# Fitting a helical minibinder to a late embryogenesis abundant protein

Greasy side chains on a protein surface offer a binder something to bury, but covering them can also take water away from neighboring charges and backbone groups. That was the problem at this site on a late embryogenesis abundant protein from Desulfurobacteriaceae, where leucines, isoleucines and phenylalanines lay among polar loops and charged residues.

Target sequence, possibly a single domain: MKKLLKLLLPLVLVVSCTYELSIPESKLESYVCKEFPKKSEIFLSKVIVKNPDLKLLGNNKGELSFYLEVVPPLGKEIDAKVDAIGTFQFDSKTKTLYLVDLKPKDVVLNGKKFESDLVNKTVNFIIRDVLKGIPVYKIEGKKAKLVKGIEIKRGKLVVKLGI

Starting 92-residue binder: MEEEEERLEKELKKLKEFIDMLKDLLAEEFEEYKKLKKKLEEAKRKGESEEVIEELKKKLKKFKEEFIIIAMLYIQFSKQYKEFKKRRKEKQ

Structure prediction before any mutation:
Amino acid sequence: MKKLLKLLLPLVLVVSCTYELSIPESKLESYVCKEFPKKSEIFLSKVIVKNPDLKLLGNNKGELSFYLEVVPPLGKEIDAKVDAIGTFQFDSKTKTLYLVDLKPKDVVLNGKKFESDLVNKTVNFIIRDVLKGIPVYKIEGKKAKLVKGIEIKRGKLVVKLGI
Amino acid sequence: MEEEEERLEKELKKLKEFIDMLKDLLAEEFEEYKKLKKKLEEAKRKGESEEVIEELKKKLKKFKEEFIIIAMLYIQFSKQYKEFKKRRKEKQ
Repeated sequence: MKKLLKLLLPLVLVVSCTYELSIPESKLESYVCKEFPKKSEIFLSKVIVKNPDLKLLGNNKGELSFYLEVVPPLGKEIDAKVDAIGTFQFDSKTKTLYLVDLKPKDVVLNGKKFESDLVNKTVNFIIRDVLKGIPVYKIEGKKAKLVKGIEIKRGKLVVKLGI
Repeated sequence: MEEEEERLEKELKKLKEFIDMLKDLLAEEFEEYKKLKKKLEEAKRKGESEEVIEELKKKLKKFKEEFIIIAMLYIQFSKQYKEFKKRRKEKQ
């Protein structure tokens, strides 16, 4: 009797309520890494964005850290490490979560760290089209039809599923 | 071949937009530099503490470092733009 009840309790909870699927930050980061390196030709220069590191900050915010190389045909290469903050948007048609509106917060350029608007706006102009919208997770299978909402918590993605 | 010339023209246009953006940013930052320098001179005249004066000096130093870096990028990409415009003219 008690053994049967223990088996029924999990089943009843699944049927009777909104289910939450928690996806760790590391899984989103693995998904993001498949999009990199991103290579483009901008300003007659090769632009390479590589080695992404994703952090889920909560409150619909994410931090993407990456290396930026700008290789002009004439002049010196620009090498930067960039920490940028963006927000998430879920596309209900493709069931894909995107990190969008990335804005540089911190830039290490030539070994010096900058937190100024001058450097951040310059870097933003370089990266805005290369990093326009980055897929960070796709919900697949039958559960994709059940998505009721998305919540970004610190260190994890919570997908709310409803029957 | 005509697609290559169209691509080069688009890239030169984008490069010009970048240069113009850098020029505008540098002009705005130069105005902010003047304000910060005036603030430091006023703090010295008013006899503000050494701590306040040193903080303003540190802000000025950081500002100069940032300005120089972006100014050097402006110069580098401006030279690139002029060189590629010149190369296009010589081929025509």

All structures and binding effects here were computed rather than measured, and they may be mistaken. Each step was compared with the baseline, the best design up to that point.

## Step 1: Glu11Asp/Phe18His

Glu11Asp/Phe18His was predicted to diminish binding sharply. In the binder's first helix, Glu11 had hydrogen-bonded to the backbone of target Phe43 and Leu44, while Phe18 had nestled among target Phe43, Thr122, Phe125 and Ile126. The variant could not be placed reliably, so its contacts were unknown. Shorter reach or a polar ring in an oily patch could have been responsible.

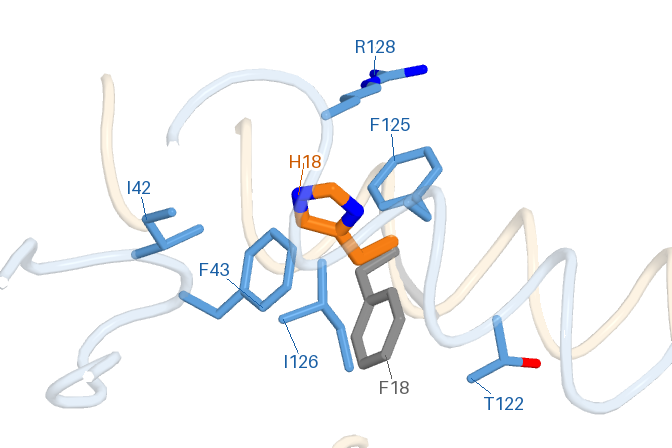
Phe18His overlaid on the earlier pose, with the old side chain gray, the new one orange, and target residues including Phe43, Phe125 and Ile126 blue. These views use one predicted model apiece and draw its polar contacts as dashes; only those that persist from model to model count as bonds in the text.

## Step 2: Lys14Gly/Arg87Gln

With Lys14Gly/Arg87Gln, predicted binding was reduced. Binder Lys14 had rested against target Phe43 and formed a salt bridge with target Asp129; glycine lost the bridge and kept only glancing contacts. Gln87, in the second helix, gave up a faint touch on target Leu74. Binder Glu11 also lost its hydrogen bond to Phe43 and sat near the like-charged target Glu41, so the cost may have been distributed.

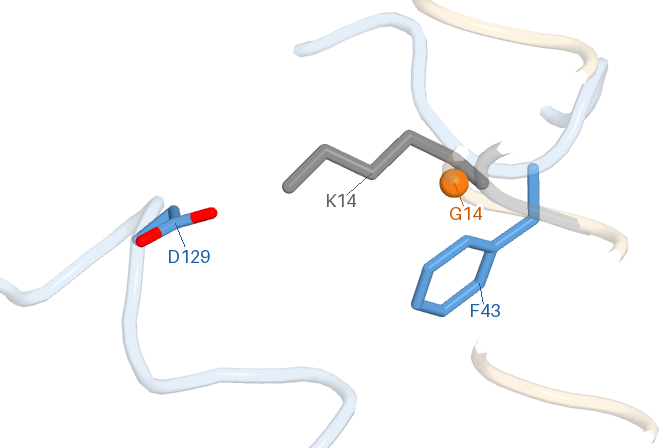
Lys14Gly beside target Phe43 and Asp129.

## Step 3: Glu65Asp

Glu65Asp left predicted binding essentially unchanged. The second-helix glutamate had only grazed target Lys112, whereas aspartate formed a salt bridge with it. Exposed ion pairs compete with water, which may explain why this one earned nothing.

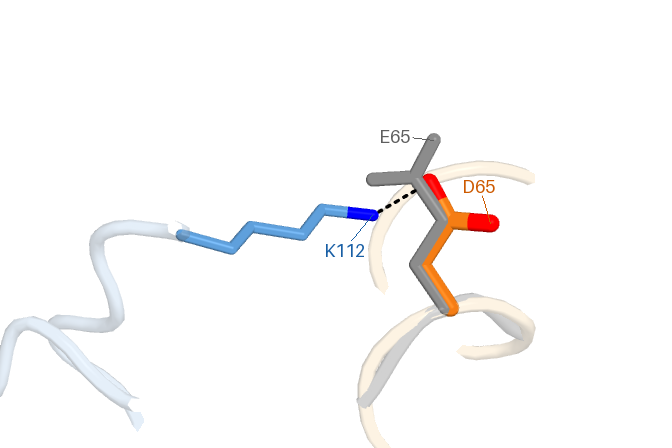
Glu65Asp beside target Lys112.

## Step 4: Leu25Ala/Phe84Trp

Leu25Ala/Phe84Trp was computed to be unfavorable. Binder Leu25 had covered target Leu118 and Lys121, but alanine scarcely reached Leu118. At the other end of the interface, binder Phe84 had spanned target Leu44, Pro73 and Leu74, while the larger tryptophan retained only Leu44. Either loss of nonpolar contact could have mattered.

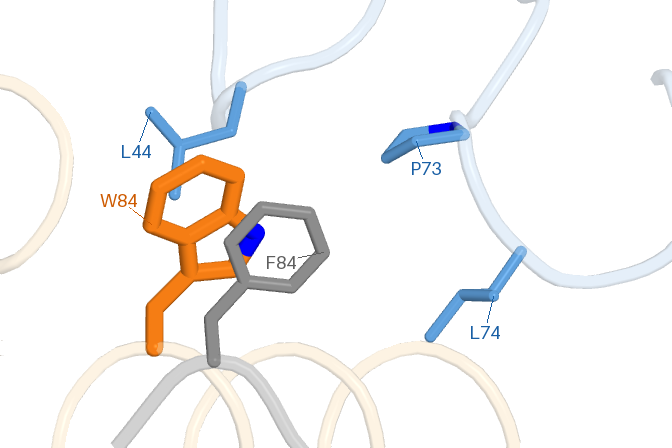
Phe84Trp with target Leu44, Pro73 and Leu74.

## Step 5: Glu11Asp

For Glu11Asp alone, predicted binding was about the same. Aspartate still touched target Leu44, although the backbone hydrogen bonds disappeared, as did the salt bridge between binder Arg7 and target Glu41. That tolerance pointed to Phe18His as the likelier culprit in step 1.

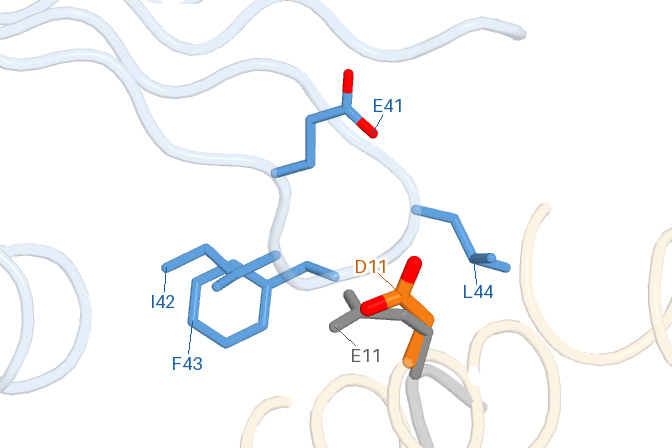
Glu11Asp along the target stretch from Glu41 to Leu44.

## Step 6: Glu11Tyr

Glu11Tyr was predicted to diminish binding severely. Glutamate had lain close along target Ile42 and Leu44, and with tyrosine no dependable complex emerged. A rigid aromatic ring was probably too bulky so near the target backbone.

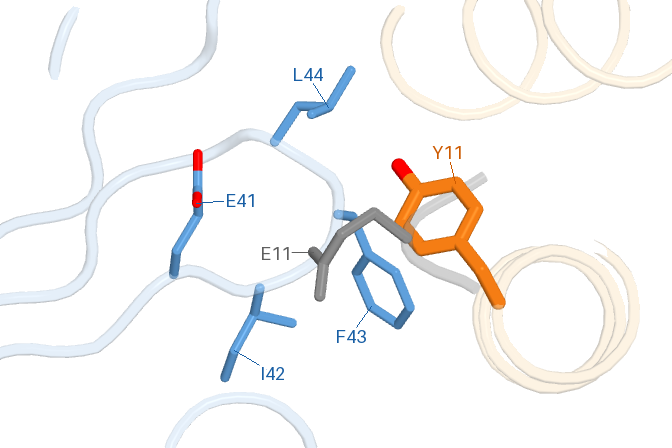
Glu11Tyr with target Glu41, Ile42, Phe43 and Leu44.

## Step 7: Leu15Val

Predicted binding was greatly reduced by Leu15Val. Like leucine, valine at this first-helix position contacted target Phe43, and it also reached target Leu44, while binder Leu12 lost touch with that residue. These modest shifts did not explain so large an effect.

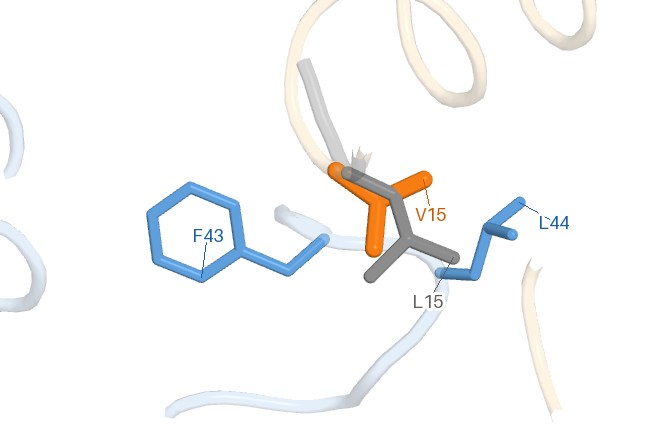
Leu15Val next to target Phe43 and Leu44.

## Step 8: Leu12Gln/Phe67Trp/Glu83Asp

Leu12Gln/Phe67Trp/Glu83Asp was computed to be strongly unfavorable. Binder Leu12 had leaned on target Leu44, binder Phe67 had brushed target Leu118, and binder Glu83 had lain against target Leu74. With no trustworthy arrangement for the variant, the effects of added polarity, added bulk and shortened reach could not be separated.

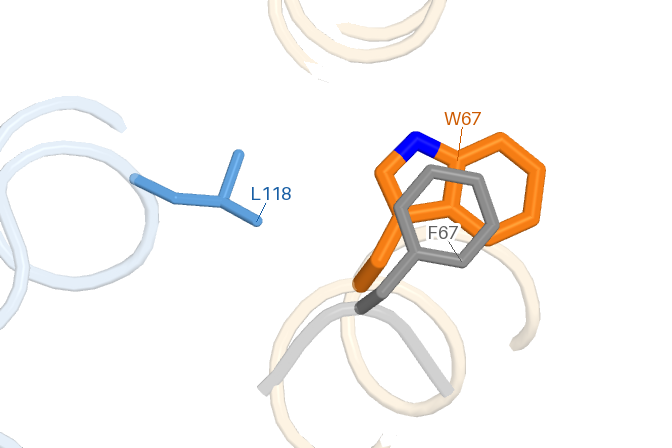
Phe67Trp near target Leu118.

## Step 9: Leu15Tyr/Phe84Asp

After Leu15Tyr/Phe84Asp, predicted binding was drastically reduced, and the binder's placement became uncertain. Tyrosine may have crowded target Phe43, which leucine had contacted. Aspartate put a charge where the binder's ring had covered target Leu44, Pro73 and Leu74, a chemically poor match. Neither mutation was tested alone.

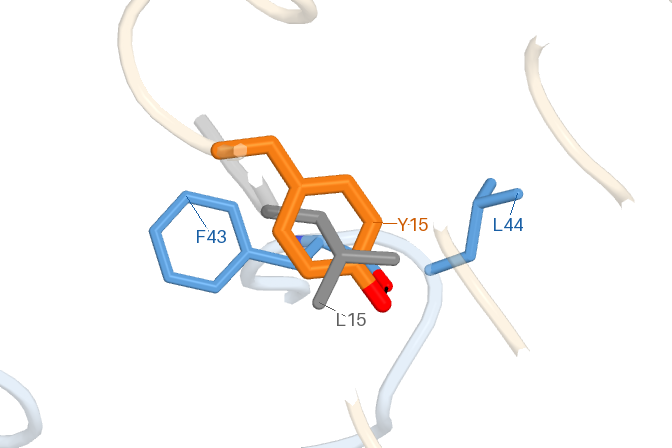
Leu15Tyr beside target Phe43 and Leu44.

## Step 10: Glu11Gln

Glu11Gln was predicted to boost binding. Glutamine kept the hydrogen bonds to the backbone of target Phe43 and Leu44, added one to the backbone of target Glu41, and nestled against that residue too. Its amide has glutamate's reach but can both donate and accept hydrogen bonds, without bringing negative charge near Glu41. That plausibly suited a spot where aspartate was merely tolerated and tyrosine fared badly. This design became the baseline.

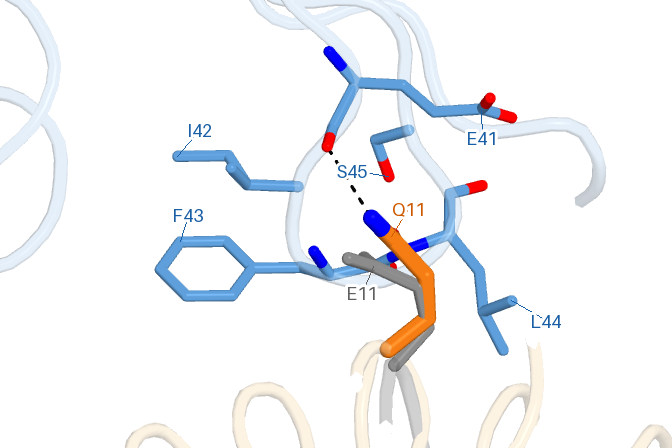
Glu11Gln along target residues Glu41 to Ser45.

## Step 11: Phe18His/Glu29Asp

Phe18His/Glu29Asp was computed to be highly unfavorable. Binder Glu29 had touched target Leu118, and Phe18 had occupied the patch around target Phe43 and Phe125; no reliable pose was found afterward. Both variants containing His18 had now fared this way, suggesting that the patch needed a nonpolar partner, although histidine was never tried alone. The baseline kept only Glu11Gln.

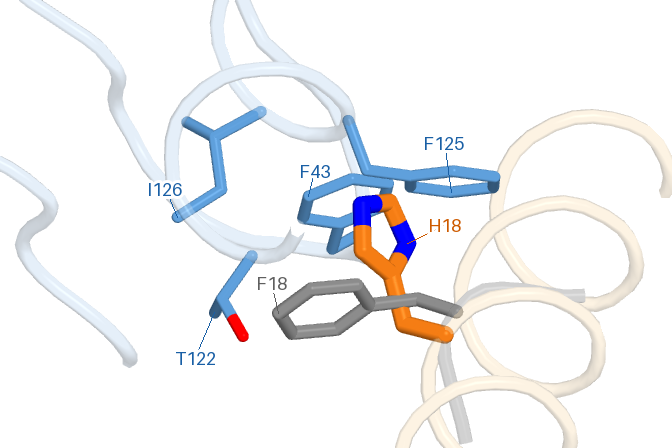
Phe18His superimposed on the earlier pose, among target Phe43, Thr122, Phe125 and Ile126.

## Step 12: Met21Phe/Phe77Tyr/Gln80Ile

Predicted binding was improved by Met21Phe/Phe77Tyr/Gln80Ile. In the first helix, Phe21 extended methionine's contact with target Phe125 to Lys121 and Thr122. In the second, Tyr77 left target Ile78 for Phe43, Ser45 and Pro72, hydrogen-bonding to Ser45. Ile80 surrendered glutamine's hydrogen bonds to target Ser45 and the Phe43 backbone, but covered target Leu74 as well as Pro73.

Tyrosine thus seemed to take over a polar job while isoleucine supplied a greasy surface for the loop. Binder Phe63 and Phe67 also settled against target Leu118, though a few contacts elsewhere were lost. No single mutation could be credited, and all three entered the baseline.

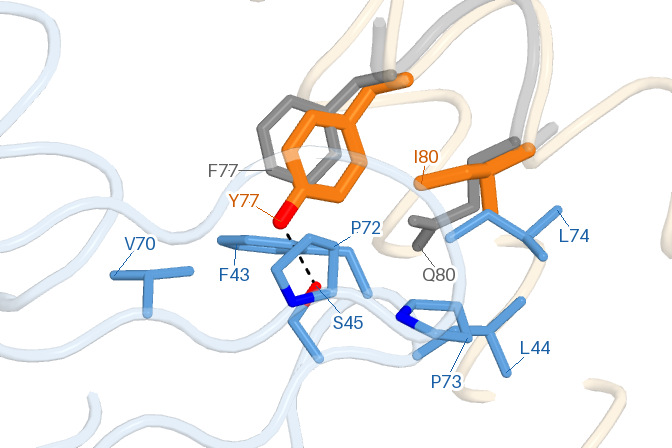
Gln80Ile and Phe77Tyr with target residues including Phe43, Ser45, Pro72, Pro73 and Leu74.

## Step 13: Gln76Leu

Gln76Leu made no appreciable difference to predicted binding. The second-helix glutamine had touched target Gly75 and hydrogen-bonded to the backbone of target Lys76. Leucine met target Pro72 instead, while binder Leu73 lost contact with target Ile78. The gains and losses apparently balanced, and Gln76 stayed.

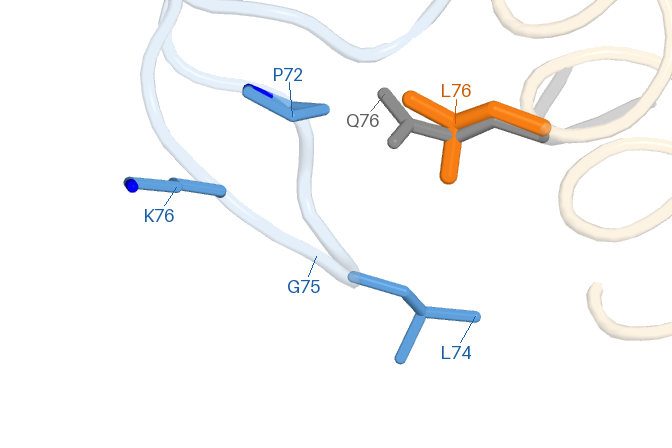
Gln76Leu beside target Pro72, Leu74, Gly75 and Lys76.

## Step 14: Leu15Thr/Glu17Arg/Glu32Gln

With Leu15Thr/Glu17Arg/Glu32Gln, predicted binding held roughly level. Binder Thr15 maintained the contact with target Phe43, position 17 still only skimmed target Phe125, and position 32 remained without a lasting partner. Binder Ile80 picked up target Leu44. Threonine resembles valine in shape, so step 7 could not be read as a general ban on small branched residues here, though the background differed. None of these mutations was kept.

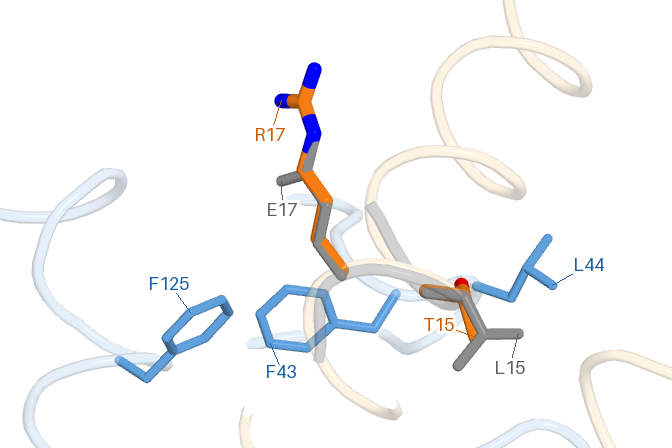
Leu15Thr and Glu17Arg with target Phe43, Leu44 and Phe125.

## Step 15: Lys14Gly/Glu66Ala

Lys14Gly/Glu66Ala was computed to be favorable. Binder Glu66 had hydrogen-bonded to target Ser116 while lying against Phe114, Leu118 and Val119. Alanine kept only Phe114, but removing a carboxylate from those oily surroundings may have saved the cost of stripping away its water. Binder Phe84 also regained target Leu74.

Unlike in step 2, binder Lys14 had no salt bridge to lose and only grazed target Phe43, as glycine did. That may explain the different outcome, although the partner mutation differed too. Both mutations joined the baseline.

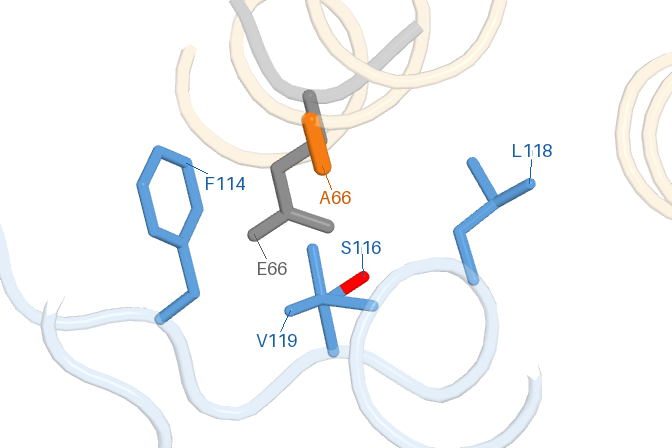
Glu66Ala facing target Phe114, Ser116, Leu118 and Val119.

## Step 16: Lys85Thr

Predicted binding was effectively unchanged by Lys85Thr. Neither residue at this second-helix position made persistent contact with the target, consistent with the lack of effect. Lysine was retained.

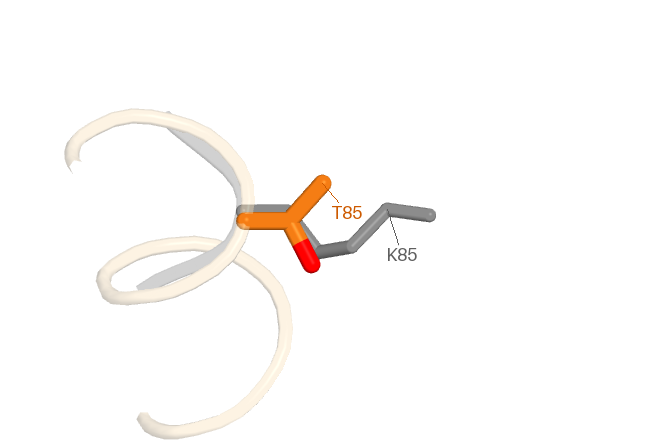
Lys85Thr, with no target residue close enough to be drawn.

## The resulting design

The best design came from step 15 and carried Glu11Gln/Lys14Gly/Met21Phe/Glu66Ala/Phe77Tyr/Gln80Ile. Its predicted binding was greatly improved over the start, and its interface was modelled with confidence.

Final sequence: MEEEEERLEKQLKGLKEFIDFLKDLLAEEFEEYKKLKKKLEEAKRKGESEEVIEELKKKLKKFKEAFIIIAMLYIQYSKIYKEFKKRRKEKQ

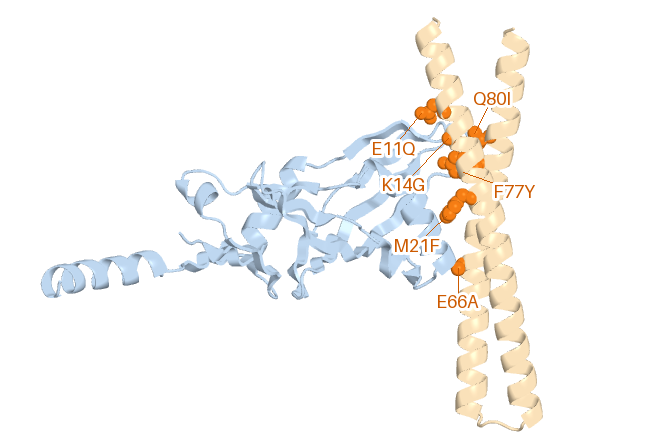
The final complex, with the target pale blue, the binder pale orange, and side chains that differ from the start as orange spheres.

## What this target wants

The predictions favored broad nonpolar coverage. Binder Phe18 sat among target Phe43, Thr122, Phe125 and Ile126, flanked by binder Leu15 and Phe21. Binder Leu25, Phe63, Phe67 and Ile70 surrounded target Leu118, while binder Ile80 and Phe84 covered the target's Pro73 and Leu74. The best design also placed a small, uncharged alanine at binder position 66, facing target Phe114.

Among polar groups, the clearest predicted preference was for a neutral amide at binder position 11, long enough to reach the target backbone from Glu41 to Leu44. A tyrosine hydroxyl at binder position 77, directed at target Ser45, belonged to another favorable combination. A salt bridge from binder Asp65 offered no predicted gain.

The predictions argued most directly against tyrosine at binder position 11 and valine at 15. With less certainty, because they were tried only in combinations, they also discouraged histidine at 18, tyrosine at 15, alanine at 25, and aspartate or tryptophan at 84.